# A minibinder for a DUF2118 domain-containing protein from *Methanococcus voltae*

The surface covered here centres on a target strand, Ile92 to Asp98, whose backbone is open to pairing. On one side lies a greasy patch that includes Ile60, Ile64, Phe140, Phe141, Ile145 and Ile152. On the other are Leu121, Val127 and Leu131. Charged residues dot the area: Arg61, Asp98, Arg129 and Glu147.

The target is a DUF2118 domain-containing protein, and the binder is a 70-residue minibinder. Its third strand pairs with the target strand, its first helix lies over the greasy patch, and its Phe28 loop reaches the far side. Poses and outcomes alike are a structure-prediction model's opinion, not bench measurements.

Target sequence: MVIMMKIPKLYVENNIFEDNEPCEKIAVSEKEIIFLDSDEVVDNYKNTHKILYKVRYDDIRSYIDNDVLKKDIFVKYPGNHTFTHIKAGTYITCVLADSKTTYPILDAGSVVLRDGILATLKSNKGVIRYLKSPVSGTVFFMNEIFEGNNSIYLFAIVENSEVL

Starting design, the first parent: MVVDYELEERDGGRRYRYRVRFEMDDDFTILTLTGDRDSGASFGDFIDLALRLLRFFRALRRARRRRRRR

Structure prediction before any mutation:
């Protein structure tokens, strides 16, 4: 049996990635968020809504530059019917751990309190340490980077976000 | 070893402010980096900086282990 992992959907205001055709879009206003399939007529919503374009979550470093961080970001996490809105200008805290093995205890989209546990770290010798968040906020991005016999695990945390 | 400092870099007349906390022992290296989005740094720039710092401290940890074993 193959377990398929679902990944978060990331939507940004500026579509700088032309390789994403057809590109899933959303239209956002104060009242509603509407999914626009790649064939939807965007012109019906341009004057009343902000149009946001789907980008790939797992390949975030190839998409994201100043414009993504300087603009509003909307994230839809698997299993959630709501969006997480990260406003332009929000502080980002990155926590990176380099250990033999990292066992995250939460998923992207989770809320964590300051000193809340993000992961269990295990060394080659079997030493255990708990990785704690330095801030209260939302873990909006998580990724593991494999380097040789070790891995680097990254948690990106924002202190201000809204669930819509 | 725990180091907690504020780093300011200048590039092209822009100022970049970061807070860096570094924790390292024989078993683990943990880096915390907080930046100001208004500084003009991108999310990718933060990740690249954080990875470079972490790799540097990893190498330092390995070099310290080798010296102790000699």
């Amino acid at each position: 049996m193959v377990i398929m992992m679902k990944i978060p959907k990331l939507y940004v205001e500026n579509n700088i990635f032309e390789d994403n055709e057809p590109c899933e879009k959303i239209a956002v206003s104060e009242k509603e968020i509407i999914f626009l399939d790649s064939d939807e007529v965007v012109d019906n919503y341009k004057n009343t809504h902000k149009i946001l374009y789907k980008v790939r979550y797992d390949d975030i470093r190839s998409y994201i530059d100043n414009d993504v961080l300087k603009k509003d970001i909307f994230v839809k996490y698997p299993g959630n019917h709501t969006f997480t809105h990260i406003k332009a200008g929000t502080y980002i805290t990155c926590v990176l751990a380099d250990s033999k093995t990292t066992y995250p205890i939460l998923d992207a989209g989770s809320v964590v309190l300051r000193d809340g546990i993000l992961a269990t770290l295990k060394s080659n010798k079997g030493v255990i340490r708990y990785l704690k968040s330095p801030v209260s906020g939302t873990v909006f991005f998580m990724n593991e980077i494999f380097e040789g016999n070790n891995s680097i695990y990254l948690f990106a945390i924002v202190e201000n976000s809204e669930v819509l | 070893m725990v180091v907690d400092y504020e780093l300011e870099e200048r590039d092209g007349g822009r100022r970049y402010r970061y807070r860096v906390r570094f924790e390292m022992d024989d078993d683990f290296t943990i880096l915390t980096l907080t930046g100001d989005r208004d500084s003009g740094a991108s999310f990718g720039d933060f990740i690249d900086l954080a990875l470079r710092l972490l790799r540097f401290f990893r190498a330092l940890r390995r070099a310290r282990r080798r010296r102790r074993r000699r």

## Step 1: glutamine in place of Glu23, methionine in place of Leu51

In the parent, binder Glu23 forms a salt bridge with target Arg129, and Leu51 on the helix packs against Leu96, Ile145 and Ile152. With both mutations, predicted affinity hardly moves, and the parent stays. Gln23 has no steady partner, while Met51 keeps Ile145 and Ile152. Methionine is greasy and similar in size to leucine, which may be why the swap is tolerated.

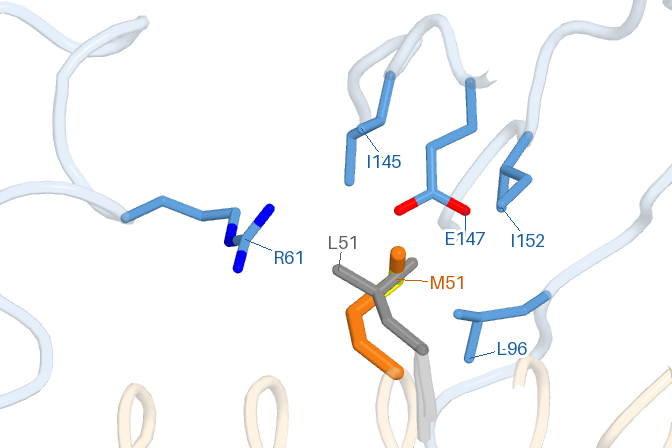
Methionine in place of Leu51, near target Leu96, Ile145 and Ile152; old side chain gray, new one orange, target residues blue. Each close-up shows one of several predicted models, with close polar atoms joined by dashes; the description keeps to bonds found in a majority of the models.

## Step 2: glutamate in place of Gly44

Gly44, on the binder's helix, has only a marginal contact with target Ile64. The mutation leaves predicted affinity about level, so the parent is kept. Glu44 gains a salt bridge with target Arg61, as opposite charges allow, but neighbouring Phe43 loses Leu69, Phe140 and Ala156. The gain and the losses may offset each other.

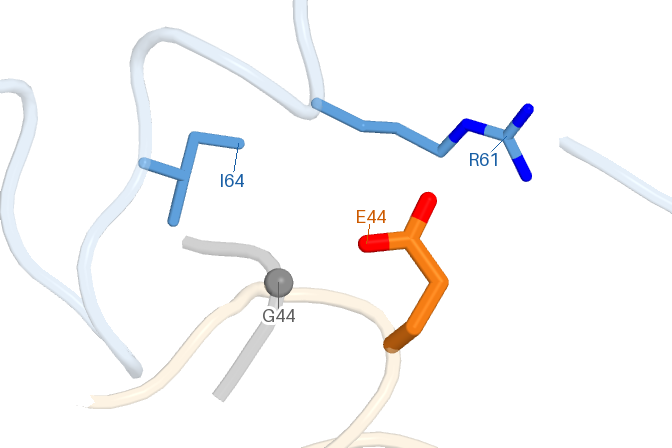
Glutamate in place of Gly44, with target Arg61 and Ile64.

## Step 3: tyrosine in place of Phe28, glycine in place of Ser42

Phe28 sits in a binder loop against target Ser99, Leu121, Lys122, Ser123, Val127 and Arg129. Ser42, in another loop, packs on Asp65 and Asn66, and its backbone hydrogen-bonds to Asn66. The double mutant is predicted to bind worse and is dropped. Tyr28 keeps Ser99, Leu121 and Arg129 and hydrogen-bonds to the backbone of Val127; Gly42 holds nothing steadily. Glycine has no side chain to offer, but this pair cannot show which mutation does the harm.

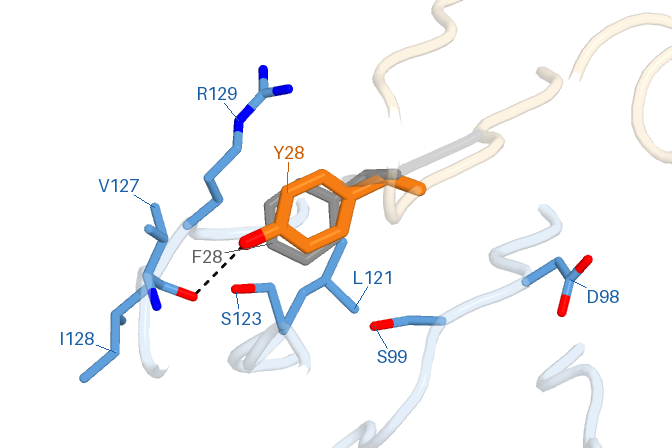
Tyrosine in place of Phe28, with target Leu121, Ser123, Val127 and Arg129 among the residues drawn.

## Step 4: threonine in place of Ser42

Here Ser42, with its contacts to target Asp65 and Asn66, is changed alone. Predicted affinity stays about the same, and so does the parent. Thr42 makes no steady contact in this pose, and Leu51 and Arg58 each lose a greasy partner too. The serine's contacts may therefore be worth little here.

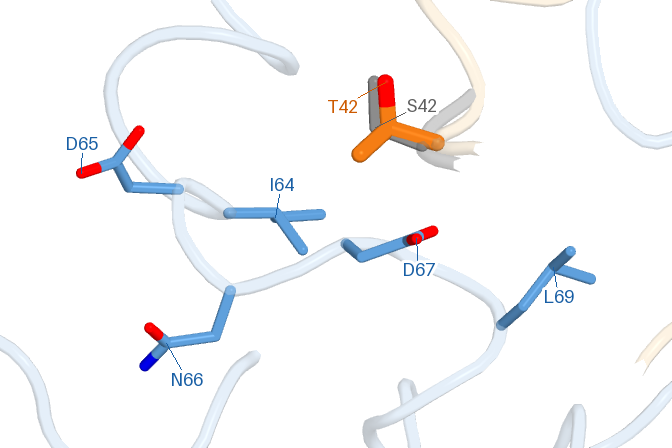
Threonine in place of Ser42, with target Ile64, Asp65, Asn66, Asp67 and Leu69.

## Step 5: glutamine in place of Ile47, asparagine in place of Arg61

Both positions are on the binder's helix. Ile47 packs on target Arg61 and Leu154, while the binder's own Arg61 forms a salt bridge with target Asp98. The pair makes no real difference to predicted affinity; the parent carries on. Gln47 still lies against Leu154, and Asn61 touches nothing steadily. Glutamine's carbon chain can probably stand in for part of the isoleucine.

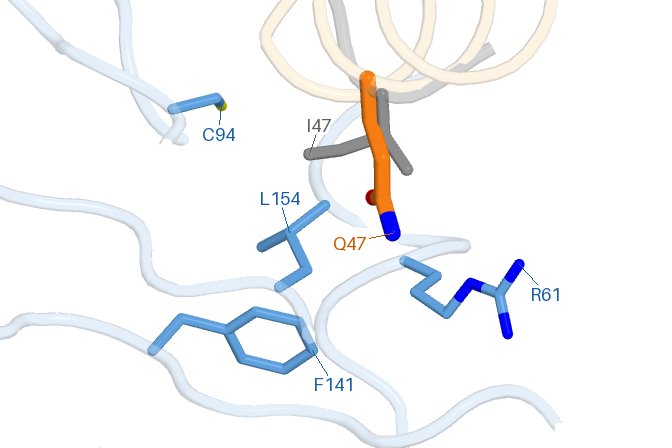
Glutamine in place of Ile47, with target Arg61, Cys94, Phe141 and Leu154.

## Step 6: tyrosine in place of Phe28

This step tests the Phe28 mutation by itself, against the same loop contacts from Ser99 to Arg129 on the target. Predicted affinity falls, and the phenylalanine stays. Tyr28 packs only on Leu121 and Arg129, and neighbouring Asp27 loses its hydrogen bond to Ser123. The added hydroxyl makes the ring larger and more polar, which may suit this pocket less well.

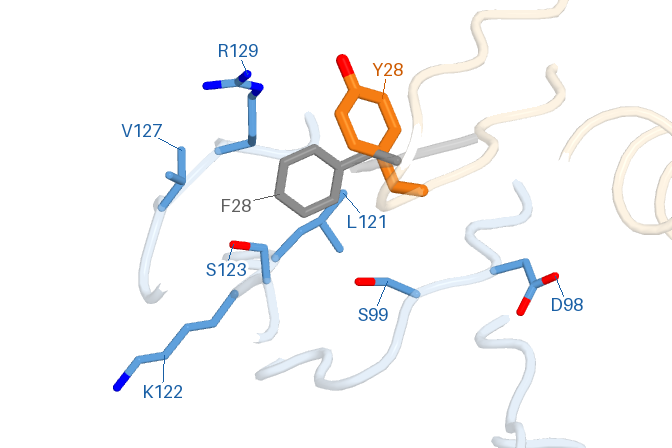
Tyrosine in place of Phe28, with target Leu121, Lys122, Ser123, Val127 and Arg129 among the residues drawn.

## Step 7: aspartate in place of Ile30

Ile30, on the binder's pairing strand, packs on target Leu121, Arg129 and Leu131. The mutant is predicted to bind worse, so the isoleucine is retained. The model no longer settles on a trustworthy placement, leaving no new contacts to read. A charged side chain beside two leucines is a likely cause.

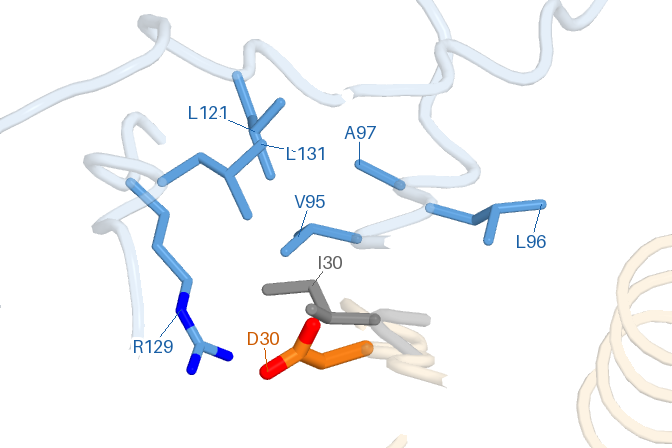
Aspartate in place of Ile30, laid onto the earlier design's pose, with target Leu121, Arg129 and Leu131 among the residues drawn.

## Step 8: methionine in place of Ala41, glutamine in place of Arg55

Ala41 is at the fringe of the interface, near target Asn66 and Leu69. Arg55, on the helix, forms a salt bridge with Glu147. Together the mutations lower predicted affinity, and neither is carried forward. The binder shifts on the target; Met41 stays marginal, and Gln55 only grazes Asn150. Neutral glutamine cannot replace the salt bridge, though the two effects are not separated.

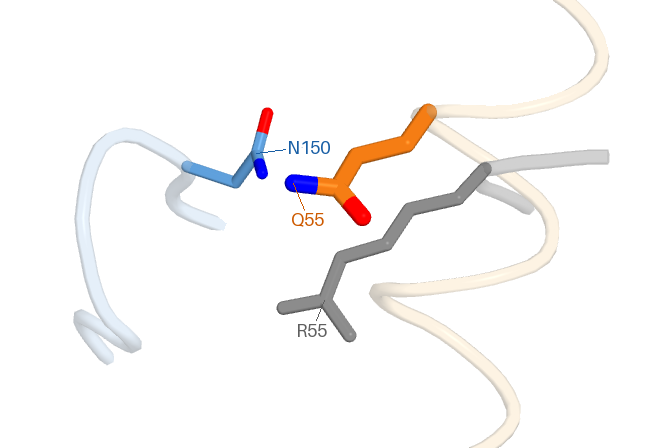
Glutamine in place of Arg55, with the old binder laid onto the new pose and target Asn150 drawn.

## Step 9: methionine in place of Arg58

Arg58, further along the helix, has salt bridges with target Asp98 and Glu147 and packs on Ile152. Losing it leaves predicted affinity roughly where it was, and the parent stands. Met58 packs on Asp98 but can form no salt bridge. The arginine's charge may contribute little to this pose.

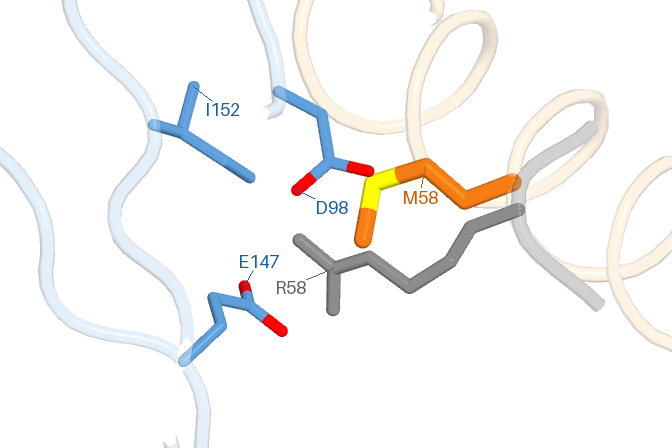
Methionine in place of Arg58, with target Asp98, Glu147 and Ile152.

## Step 10: leucine in place of Arg58

The same arginine, with the same partners, now gives way to a shorter greasy residue. Again the predicted difference is negligible, and the parent is unchanged. Leu58 has no steady contact, while Leu51 picks up Glu147. As with methionine, losing the charge has no clear predicted cost.

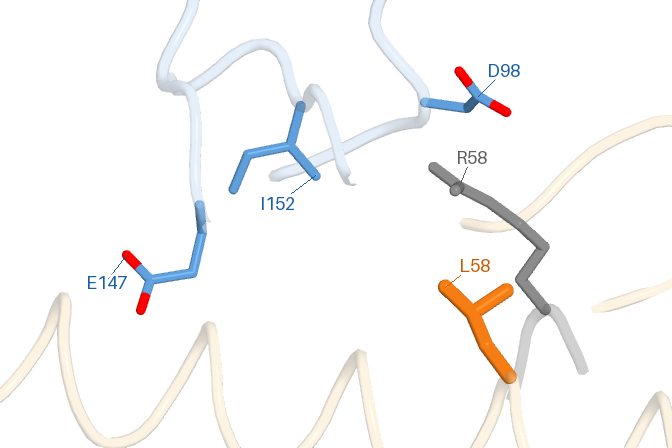
Leucine in place of Arg58, with target Asp98, Glu147 and Ile152.

## Step 11: glutamate in place of Asp48, leucine in place of Ala50

Asp48 forms a salt bridge with target Arg61, and Ala50 packs on Leu96; both are on the binder's helix. The double mutant is predicted to bind worse and is set aside. Glu48 has no steady partner. Leu50 still meets Leu96, but Leu51 and Leu54 both lose it. The bulkier leucine may crowd them out, although the pair leaves each mutation's share unknown.

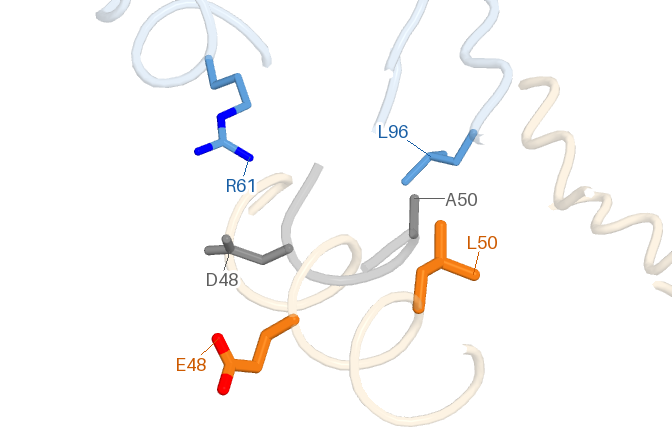
Glutamate in place of Asp48 and leucine in place of Ala50, with target Arg61 and Leu96.

## Step 12: arginine in place of Thr29, serine in place of Gly40

Thr29 pairs backbone to backbone with target Asp98 at one end of the binder's strand. Gly40, in a loop, makes a backbone hydrogen bond to Asn66. Predicted affinity drops sharply, and the parent is kept. With no dependable pose, there are no new contacts to compare. Both new side chains are larger and might disturb these backbone contacts, but the blame cannot be divided.

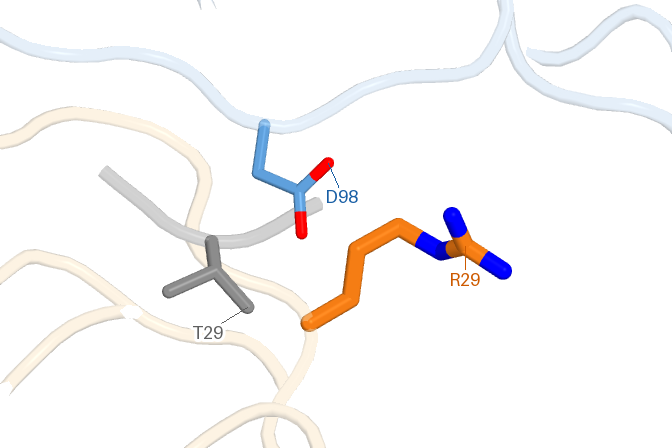
Arginine in place of Thr29, laid onto the earlier design's pose, with target Asp98.

## Step 13: isoleucine in place of Asp36

Asp36 is in the loop after the pairing strand, where it packs on target Tyr91. The mutation brings a predicted loss of affinity, and the aspartate remains. The model cannot place the mutant with confidence. A single contact with Tyr91 does not explain the result.

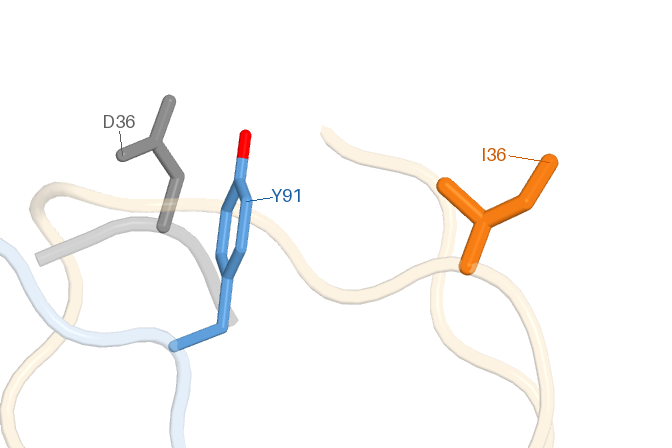
Isoleucine in place of Asp36, laid onto the earlier design's pose, with target Tyr91.

## Step 14: methionine in place of Phe43

Phe43, at the start of the helix, sits deep in the greasy patch, touching target Ile60, Ile64, Leu69, Ile92, Phe140, Phe141 and Ala156. Its replacement comes out about even in predicted affinity, and the parent holds. Met43 keeps Ile60, Ile64, Ile92 and Phe140. Its long, greasy side chain can plausibly cover enough of the patch.

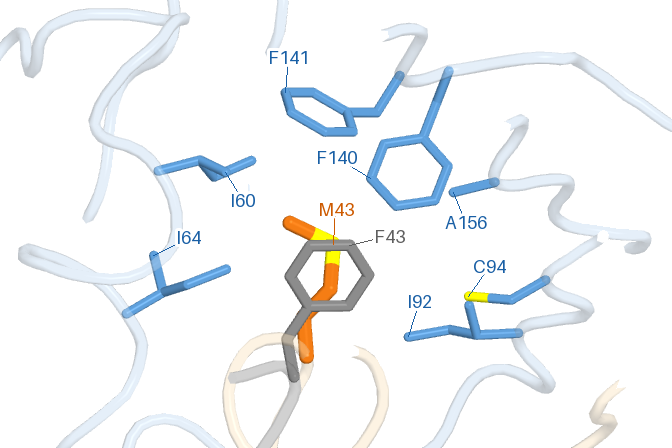
Methionine in place of Phe43, with target Ile60, Ile64, Ile92, Phe140, Phe141 and Ala156 among the residues drawn.

## Step 15: asparagine in place of Leu31

Leu31 is mid-strand, pairing backbone to backbone with target Leu96. The mutant is predicted to bind far worse, and the leucine stays. No reliable pose remains. Since asparagine also has a backbone to pair with, the trouble probably comes from swapping a greasy side chain for a polar one.

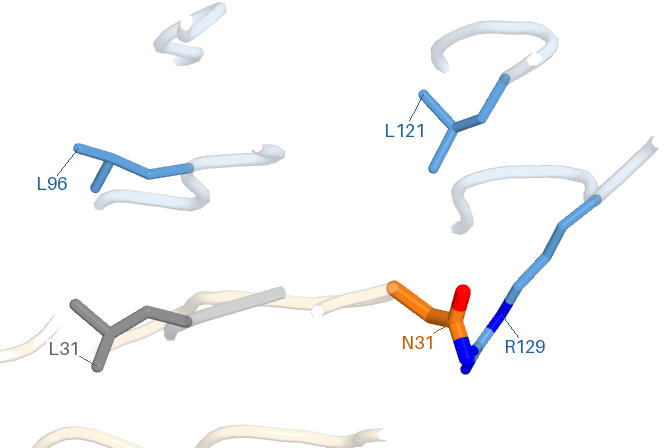
Asparagine in place of Leu31, laid onto the earlier design's pose, with target Leu96, Leu121 and Arg129.

## Step 16: threonine in place of Ser42, arginine in place of Asp48

Ser42 again starts from its contacts with target Asp65 and Asn66, and Asp48 from its salt bridge with target Arg61. Predicted affinity rises by a wide margin, and the double mutant becomes the new parent. Thr42 now hydrogen-bonds to the backbone of Leu69 and packs on Lys70; Arg48 packs on Ile64. Threonine alone made little difference, so the gain seems to need Arg48, by itself or in combination. The contacts do not fully explain its size, since a salt bridge is lost.

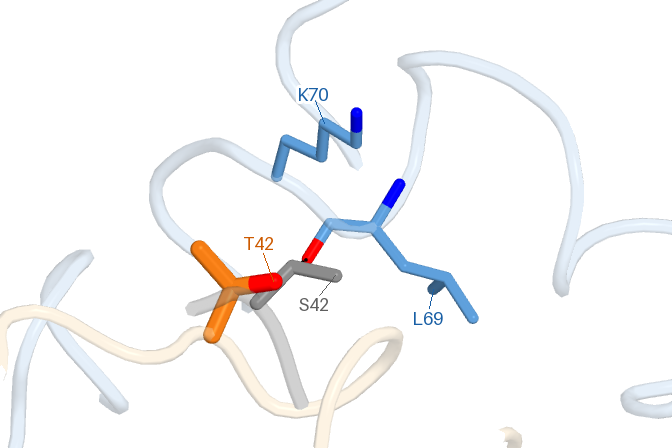
Threonine in place of Ser42, with the old binder laid onto the new pose and target Leu69 and Lys70 drawn.

## Step 17: methionine in place of Leu54

In the new parent, Leu54 on the helix packs only on target Ile152. The mutant is predicted to bind better, and it takes over as parent, now carrying Thr42, Arg48 and Met54. Met54 reaches Leu96, Ala97 and Asp98 as well as Ile152. Its longer, flexible side chain is the likely reason.

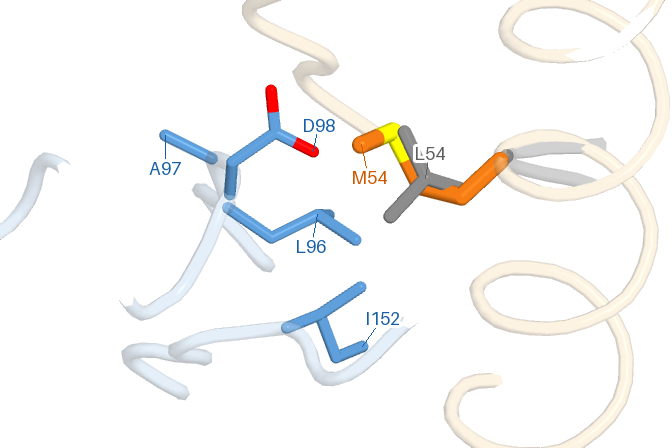
Methionine in place of Leu54, with target Leu96, Ala97, Asp98 and Ile152.

## Step 18: isoleucine in place of Phe43

In this parent, Phe43 packs on target Ile73, Phe140, Phe141 and Ala156. Predicted affinity falls, and the phenylalanine is kept. Ile43 touches Leu69, Ile92 and Phe140 but gives up the other three. Isoleucine is shorter than phenylalanine or methionine, so it may fill the patch less well.

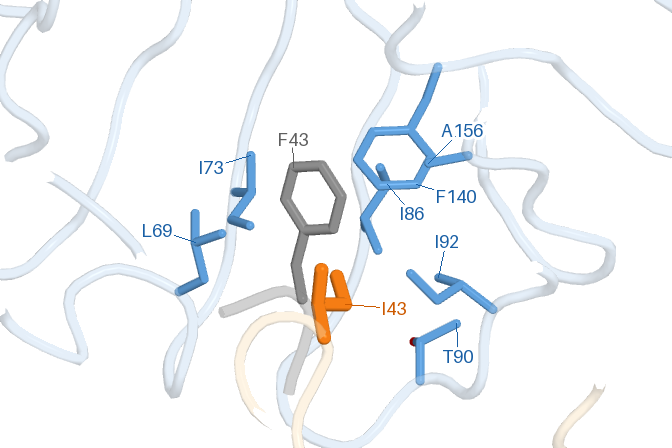
Isoleucine in place of Phe43, with target Leu69, Ile73, Ile92, Phe140 and Ala156 among the residues drawn.

## The best design

The best design is the parent from step 17, with threonine at 42, arginine at 48 and methionine at 54. It is predicted to bind far better than the starting design.

Final design: MVVDYELEERDGGRRYRYRVRFEMDDDFTILTLTGDRDSGATFGDFIRLALRLMRFFRALRRARRRRRRR

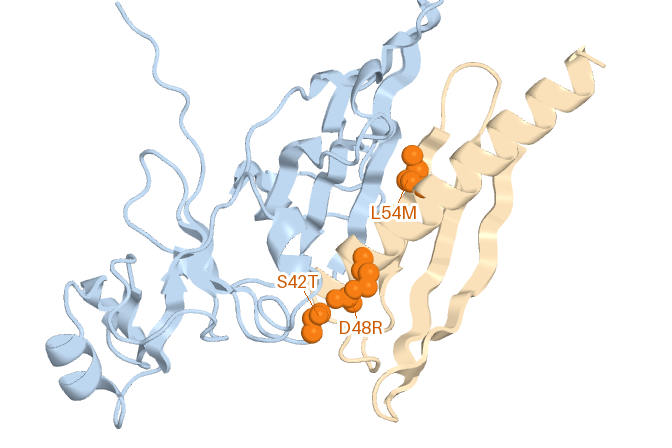
The whole final complex, target pale blue and binder pale orange, with the side chains that differ from the start as orange spheres.

## What this target wants from a binder

The predictions favor a strand that pairs with target Ile92 to Leu96 and keeps greasy side chains at binder positions 30 and 31; a charged or polar replacement there is costly. They favor phenylalanine over tyrosine at 28, beside Leu121 and Val127.

On the helix, position 43 wants a large greasy side chain: phenylalanine or methionine rather than isoleucine. Position 54 favors methionine, which spans Leu96 to Ile152. Arginine at 48 looks valuable, but it was only tried together with Thr42.

Not every salt bridge matters equally. Arg58 can become greasy at little predicted cost, whereas replacing Arg55, the partner of Glu147, coincides with a loss shared with a change at 41. Aspartate is the safer choice at 36, for reasons the contacts leave open. Changes at Thr29 and Gly40 call for caution, as does added bulk at Ala50, though none of these was tested alone.